# Designing a helical minibinder for ECs1339

A helical surface that mixes leucine, valine and alanine with glutamate, arginine and lysine poses a chemical problem. A binder has to shield the nonpolar side chains from water without stranding the charged ones beside them. Here that surface belongs to ECs1339, a protein from Gammaproteobacteria, and the binder is a 93-residue design with three helices. All structures and binding effects below come from computation and should not be taken as laboratory results.

Target sequence: MNQKYLIRIAELECQLRQKDQQLSLVEETEAFLRSALARAEEKIEEDEREIEHLRAQIEKLRRMLFGTRSEKLRREVEQAEALLKQREQDSDRYSGREDDPQVEVA

Starting binder: MSMKEELLKKVDESIEEAEEARRKADEIIKNEEDREQMKRLFENMIELLEKVKRLAKRLSDNPLERLEELGQIYIGIRALLQLIKEMAEQAAQ

A model of the two together, with the target as the first chain:
């Protein structure tokens, strides 16, 4: 067999092996990054569930405050009506700051 | 510009870069098997970049730890994308 062909075959086999090693590294690194993204997604989903839970707790508190507020409003209406009746029988305020920021959270 | 907005901008730029590189590789690589292999690698990188983008957009509280975690993953994807671009150029020779 011609020595030139044997040398060329060895060169091509080396090049093929190097290409295969590079591809394997790429595929292994991709799999690692894909797994890291899956773990990050799971953590974000946990955060979203906690936020949704907190949102539900806030809504529950708002309903409790609305119920309390309704009773307070009823008392305020009754009080205002009493005052209005007194005024009709007798018969006919002014500023602030701001911001603040309450919020920030955020 | 916030850290989240900066990451999203970089990810969008990297998606466009990867799509352009994929189209170029499809034009210049003559061997069909190599061309399909490089196409799949670019598509996988674009998929990962789109996932980073979607996860970053989901962060309503922007906890620094999770944003930094996505940023580190993005850096890894960038390095792999550059390697794949070099592989495509070698396959075209």
């Amino acid at each position: 067999m011609n020595q030139k062909y044997l040398i060329r075959i060895a060169e091509l086999e080396c090049q093929l092996r190097q290409k295969d090693q590079q591809l394997s590294l790429v595929e292994e690194t991709e799999a690692f990054l894909r797994s890291a993204l899956a773990r990050a997604e799971e953590k974000i989903e946990e955060d979203e569930r906690e936020i949704e839970h907190l949102r539900a707790q806030i809504e529950k508190l708002r309903r409790m405050l609305f119920g309390t507020r309704s009773e307070k409003l009823r008392r305020e209406v009754e009080q205002a009506e009493a005052l209005l009746k007194q005024r009709e029988q007798d018969s006919d305020r002014y500023s602030g700051r701001e911001d603040d920021p309450q919020v920030e959270v955020a | 510009m916030s850290m989240k907005e900066e990451l999203l901008k970089k990810v969008d730029e990297s998606i466009e870069e990867a799509e352009e590189a994929r189209r170029k590789a499809d034009e210049i690589i003559k061997n069909e098997e190599d061309r399909e292999q490089m196409k799949r690698l670019f598509e996988n990188m674009i998929e990962l970049l789109e996932k980073v983008k979607r996860l970053a957009k989901r962060l309503s509280d922007n906890p620094l730890e999770r944003l930094e975690e996505l940023g580190q993953i993005y850096i890894g994807i960038r390095a792999l994308l550059q390697l794949i671009k070099e592989m495509a150029e070698q396959a075209a020779q």

Every substitution is made in the binder, and each variant is compared with the parent sequence, meaning the best design up to that point.

## Helix 3 and the target's helical face

Q: What is the effect of leucine in place of Arg66, in helix 3?

A: Predicted binding is about the same. Neither the starting design nor this variant is placed on the target with confidence, so there are no reliable contacts to compare. Arg66 stays.

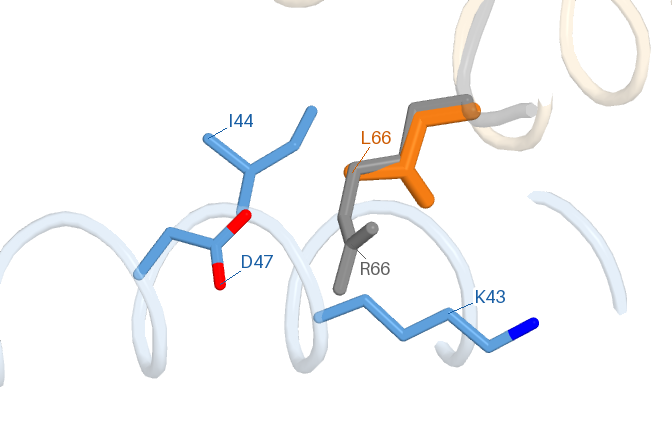
Leucine in place of Arg66 near target Lys43, Ile44 and Asp47, with the old side chain in gray, the new one in orange and target residues in blue. Dashes in these pictures mark polar contacts in a single prediction; the description keeps to bonds found in a majority of the models.

Q: How does phenylalanine in place of Leu83, further along helix 3, compare?

A: It is expected to enhance affinity. The binder now has a well-defined placement, with Phe83 resting against target Gln22, Leu25 and Val26. A broad aromatic ring may cover this largely nonpolar patch better than leucine can. Phe83 joins the parent sequence.

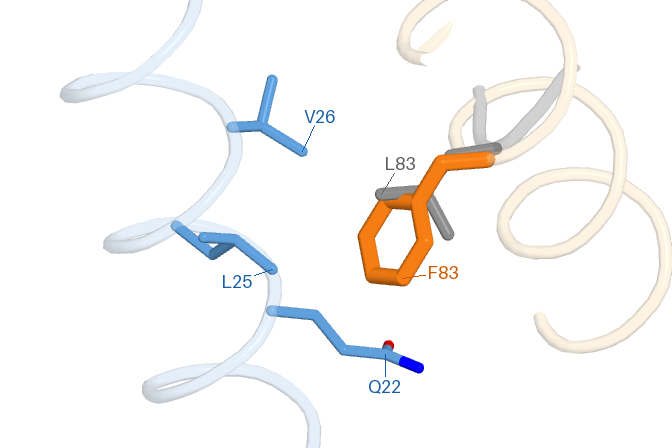
Phenylalanine in place of Leu83, with target Gln22, Leu25 and Val26.

## Charged positions around the helices

Q: What follows from asparagine in place of Lys57, in helix 2?

A: Predicted binding is stronger, and Asn57 is carried forward. The substitution removes a positive charge and the binder shifts on the target, but neither side chain makes a consistent contact there. The contacts do not explain the gain.

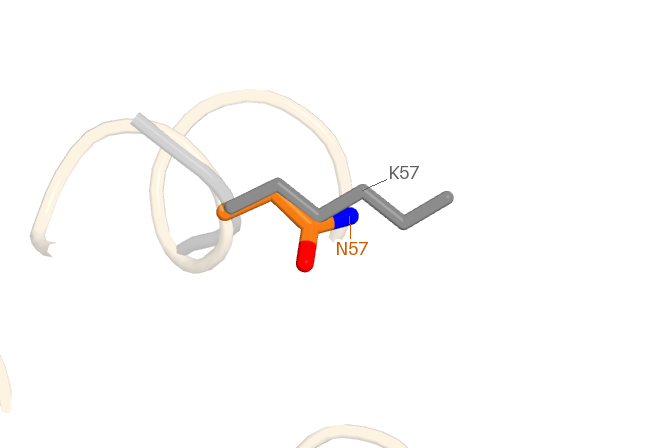
Asparagine in place of Lys57.

Q: And arginine in place of Glu68, in helix 3?

A: This is computed to be strongly unfavorable, so Glu68 stays. The binder moves, although neither residue engages the target steadily. Reversing the charge might disturb the binder's own electrostatics, but that is conjecture.

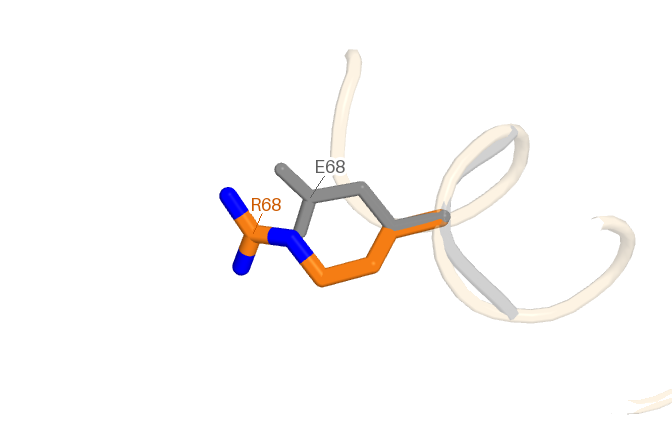
Arginine in place of Glu68.

Q: How does arginine in place of Glu20, in helix 1, fare?

A: It ranks level with the parent sequence, which is retained. Again the binder shifts, and again neither side chain has a lasting partner on the target. The same charge reversal can evidently matter at one position and not at another.

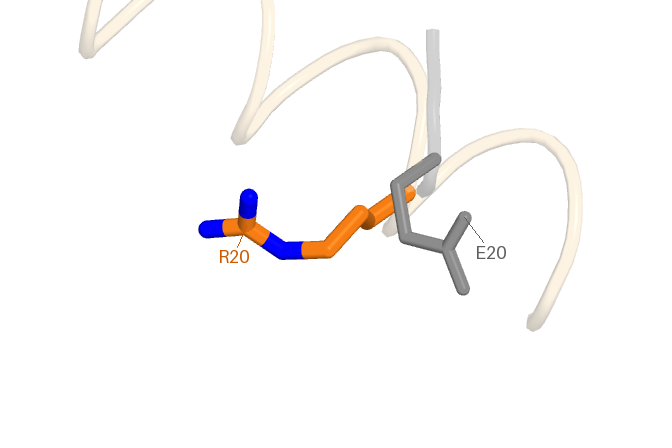
Arginine in place of Glu20.

## The middle of the interface and its borders

Q: What does tyrosine in place of Lys51, in helix 2, do?

A: It is expected to reduce affinity and is dropped. Lys51 lies against target Leu37 and forms a salt bridge with Glu41. Tyrosine still touches Leu37, and now leans on Glu41 and hydrogen-bonds to it. The binder shifts, and its Arg58 gains a salt bridge with target Glu45. The ring may add too little nonpolar contact to repay the lost charge pair.

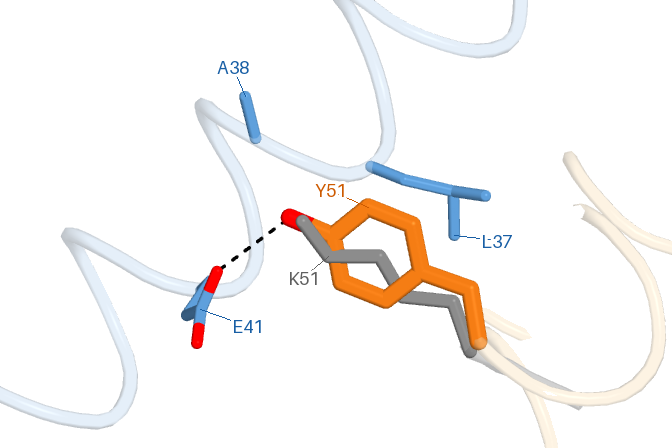
Tyrosine in place of Lys51, with target Leu37, Ala38 and Glu41.

Q: What about arginine in place of Glu43, also in helix 2?

A: The computed effect is neutral, and Glu43 stays. Neither residue holds a target contact. As the binder shifts, its Arg58 pairs with target Glu45 and lies against Glu48, while its Glu47 loses a salt bridge with target Arg34. These changes may offset one another.

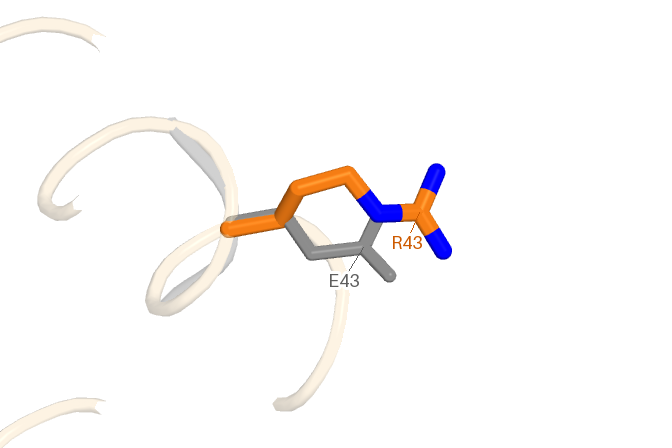
Arginine in place of Glu43.

Q: What happens in helix 2 with alanine in place of Val52 and tyrosine in place of Arg58?

A: Predicted binding is much weaker, and the pair is rejected. In the parent sequence, Val52 touches target Leu37, while Arg58 lies on target Ile44 and forms salt bridges with Glu41 and Glu48. The variant can no longer be placed reliably. Alanine has less bulk to offer and tyrosine has no positive charge, so either or both could be responsible.

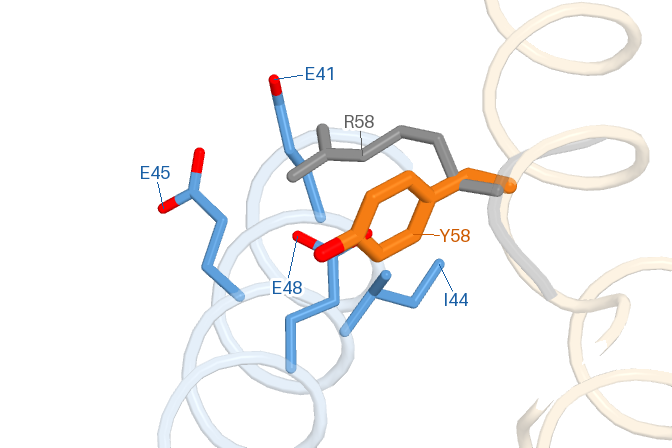
Tyrosine in place of Arg58, with target Glu41, Ile44, Glu45 and Glu48.

Q: How does aspartate in place of Glu69, in helix 3, rank?

A: It ranks about equally, so Glu69 remains. The shorter acid keeps the salt bridge with target Lys43 but gives up contact with Ala40. The binder shifts, and its Arg58 picks up target Glu45. Either length of acid appears to serve here.

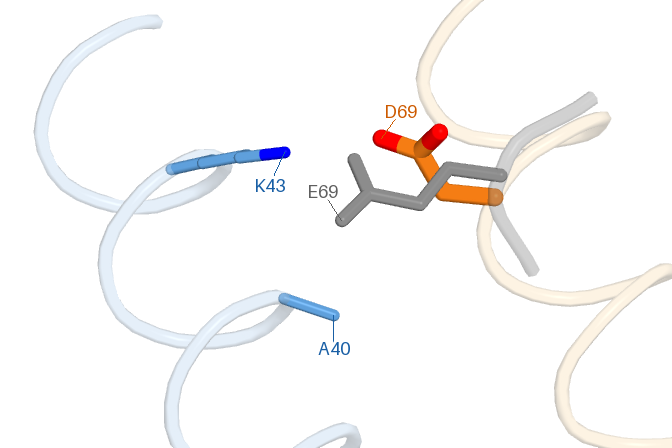
Aspartate in place of Glu69, with target Ala40 and Lys43.

Q: What comes of tryptophan in place of Lys51 together with serine in place of Pro63, in the loop after helix 2?

A: Predicted binding is much stronger, and both enter the parent sequence. Trp51 trades lysine's salt bridge with target Glu41 for a hydrogen bond, and spreads beyond Leu37 onto Arg34 and Ala38. Pro63 only grazes target Asp47, and Ser63 only grazes Asp92. The binder shifts: its Arg58 gains target Glu45 but leaves Ile44, and its Met45 leaves target Glu30.

The wider reach of the indole ring could explain why this variant fares differently from the one with tyrosine. However, neither substitution is tested alone, so the credit cannot be assigned.

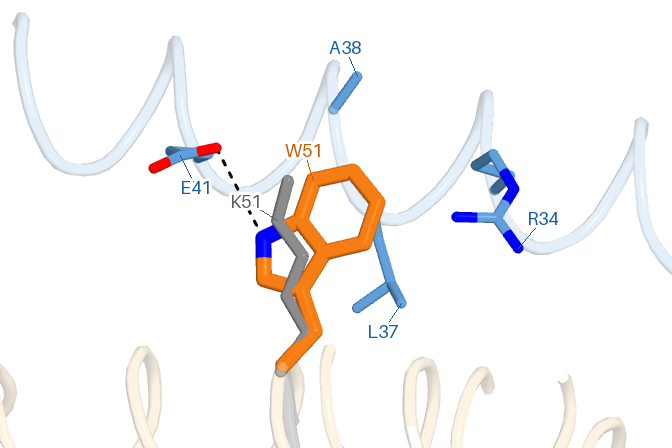
Tryptophan in place of Lys51, with target Arg34, Leu37, Ala38 and Glu41.

## The flanks of the helical contact

Q: What is the result of phenylalanine in place of Leu41, in helix 2, with glutamine in place of Leu64, in helix 3?

A: Expected affinity hardly changes, and neither is kept. Phe41 covers target Leu23 and Val26 just as leucine does, so the ring finds no new partner. Position 64 has no steady target contact in either form. Elsewhere, binder Leu48 gains contact with target Leu33.

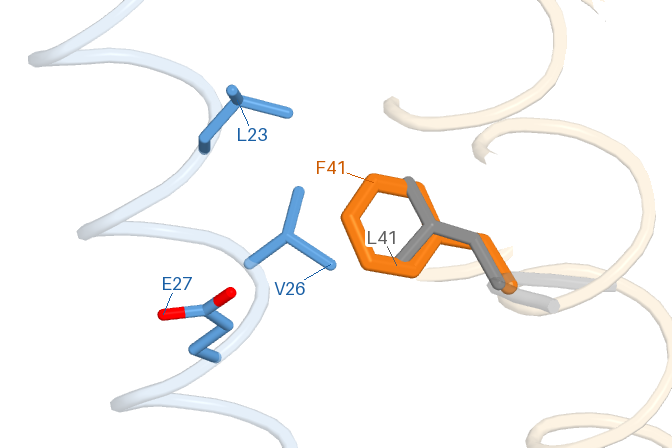
Phenylalanine in place of Leu41, with target Leu23, Val26 and Glu27.

Q: How does tyrosine in place of Arg78, in helix 3, perform?

A: It is expected neither to help nor to hurt, and Arg78 stays. The ring, like the arginine, finds no stable partner on the target.

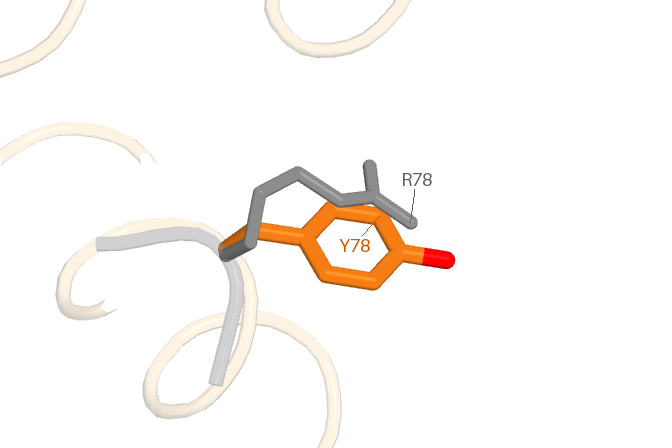
Tyrosine in place of Arg78.

Q: And glutamate in place of Asp61, in the loop?

A: Predicted binding is essentially unchanged, leaving Asp61 in the parent sequence. The side chain grows longer and keeps its charge, but still has no persistent hold on the target.

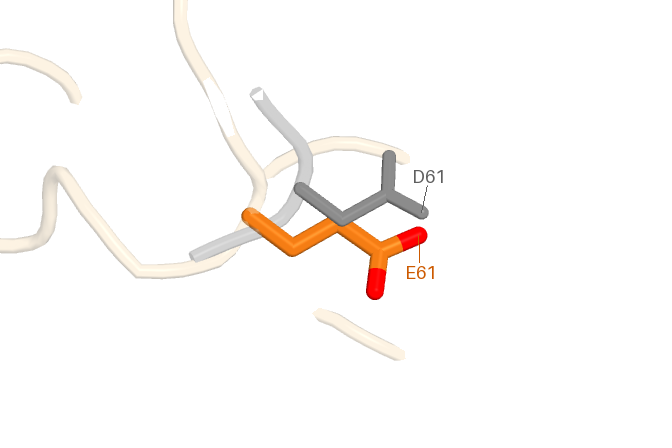
Glutamate in place of Asp61.

Q: What is the effect of tyrosine in place of Gln37, in helix 2?

A: This variant ranks lower and is set aside. Both side chains lie against target Leu23, but with tyrosine present, binder Leu41 loses its own contact with that leucine. The bulky ring may be crowding out a useful neighbor.

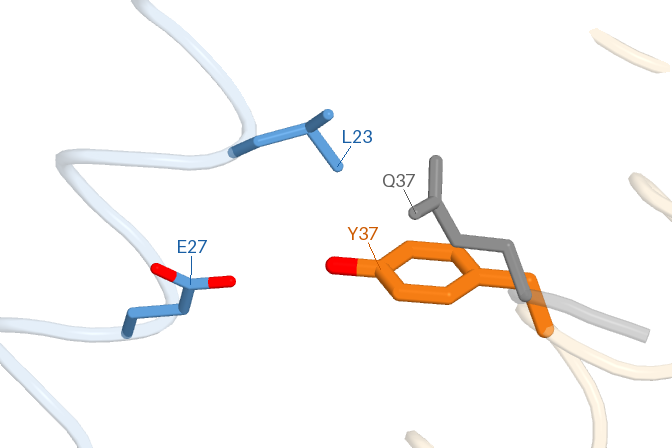
Tyrosine in place of Gln37, with target Leu23 and Glu27.

Q: What does glutamate in place of Lys24, in helix 1, change?

A: It is computed to be neutral, so Lys24 remains. Neither residue contacts the target consistently. Binder Leu48 gains target Leu33 while binder Met87 loses target Val26, perhaps an even trade.

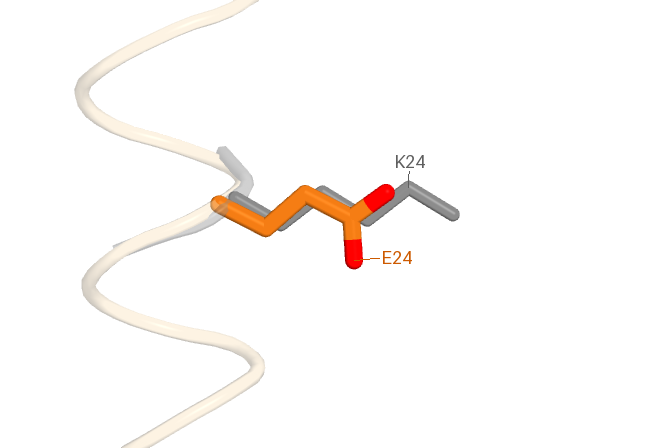
Glutamate in place of Lys24.

## The loop between helices 2 and 3

Q: How does asparagine in place of Ser63 compare?

A: The two rank about the same, and Ser63 stays. Serine brushes target Asp92, whereas asparagine brushes Asp47. Such glancing contacts probably contribute little.

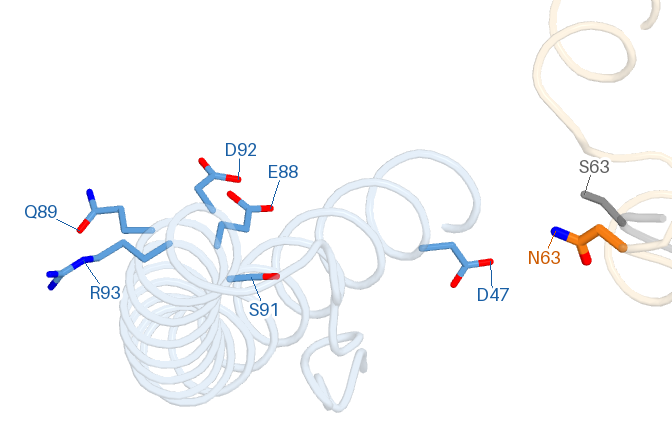
Asparagine in place of Ser63, with target residues including Asp47 and Asp92.

Q: What about phenylalanine in place of Ser60?

A: No real change in affinity is predicted, and Ser60 is retained. A faint contact with target Asp92 gives way to a faint one with target Ile51, so the ring seems to bury little surface.

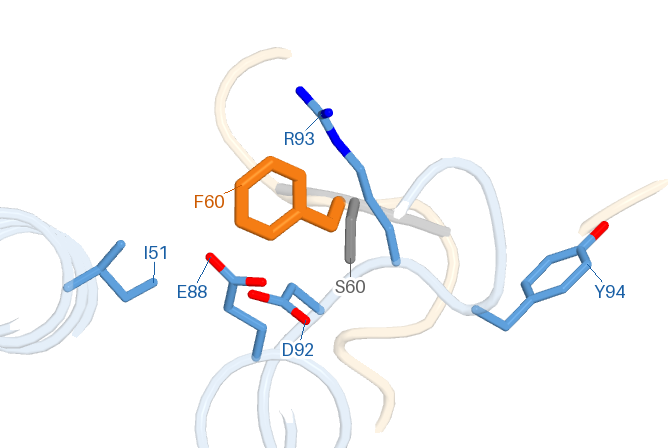
Phenylalanine in place of Ser60, with target residues including Ile51 and Asp92.

## The whole interface

The best design carries Trp51, Asn57, Ser63 and Phe83. It ranks far above the starting design, and its interface is modelled with confidence.

Final binder: MSMKEELLKKVDESIEEAEEARRKADEIIKNEEDREQMKRLFENMIELLEWVKRLANRLSDNSLERLEELGQIYIGIRALLQFIKEMAEQAAQ

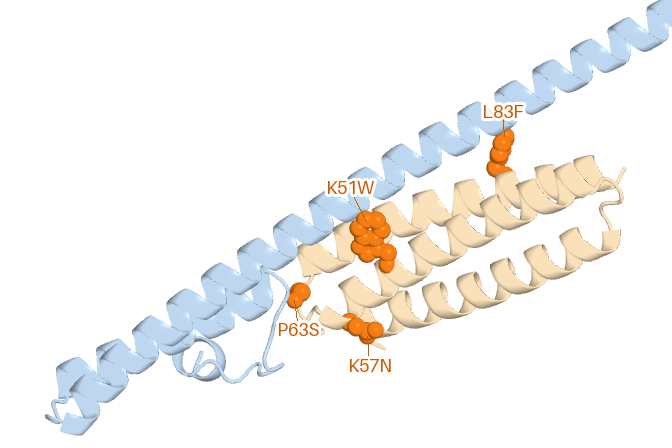
The final complex, with the target in pale blue, the binder in pale orange and the side chains that differ from the start as orange spheres.

The predictions favor a long nonpolar stripe on binder helices 2 and 3. At one end, aromatic Phe83 joins Leu41, Leu80, Ile84 and Met87 around target Val26. In the middle, binder Ile77 meets target Leu33, while Leu48, Val52 and Ile73 surround target Leu37. Trp51 adds a broad ring there that also hydrogen-bonds to target Glu41, though its predicted benefit is seen only alongside Ser63. Further on, binder Leu55 and Leu59 cover target Ile44.

Along the edges, the modelled interface pairs opposite charges. Binder Arg58 faces target Glu41, Glu45 and Glu48, and binder Arg66 faces target Asp47. Binder Glu47 pairs with target Arg34, and an acid at binder position 69 pairs with target Lys43. Binder amides supply hydrogen bonds, from Asn44 to target Glu30 and from Gln90 to target Gln22. Asparagine is also preferred to lysine at binder position 57, for reasons the contacts do not reveal.

The predictions argue against tyrosine at binder positions 37 and 51, arginine at 68, and alanine at 52 combined with tyrosine at 58. Overall, they favor large rings where these spread over the target's nonpolar surface without displacing a neighbor, with complementary charges kept alongside.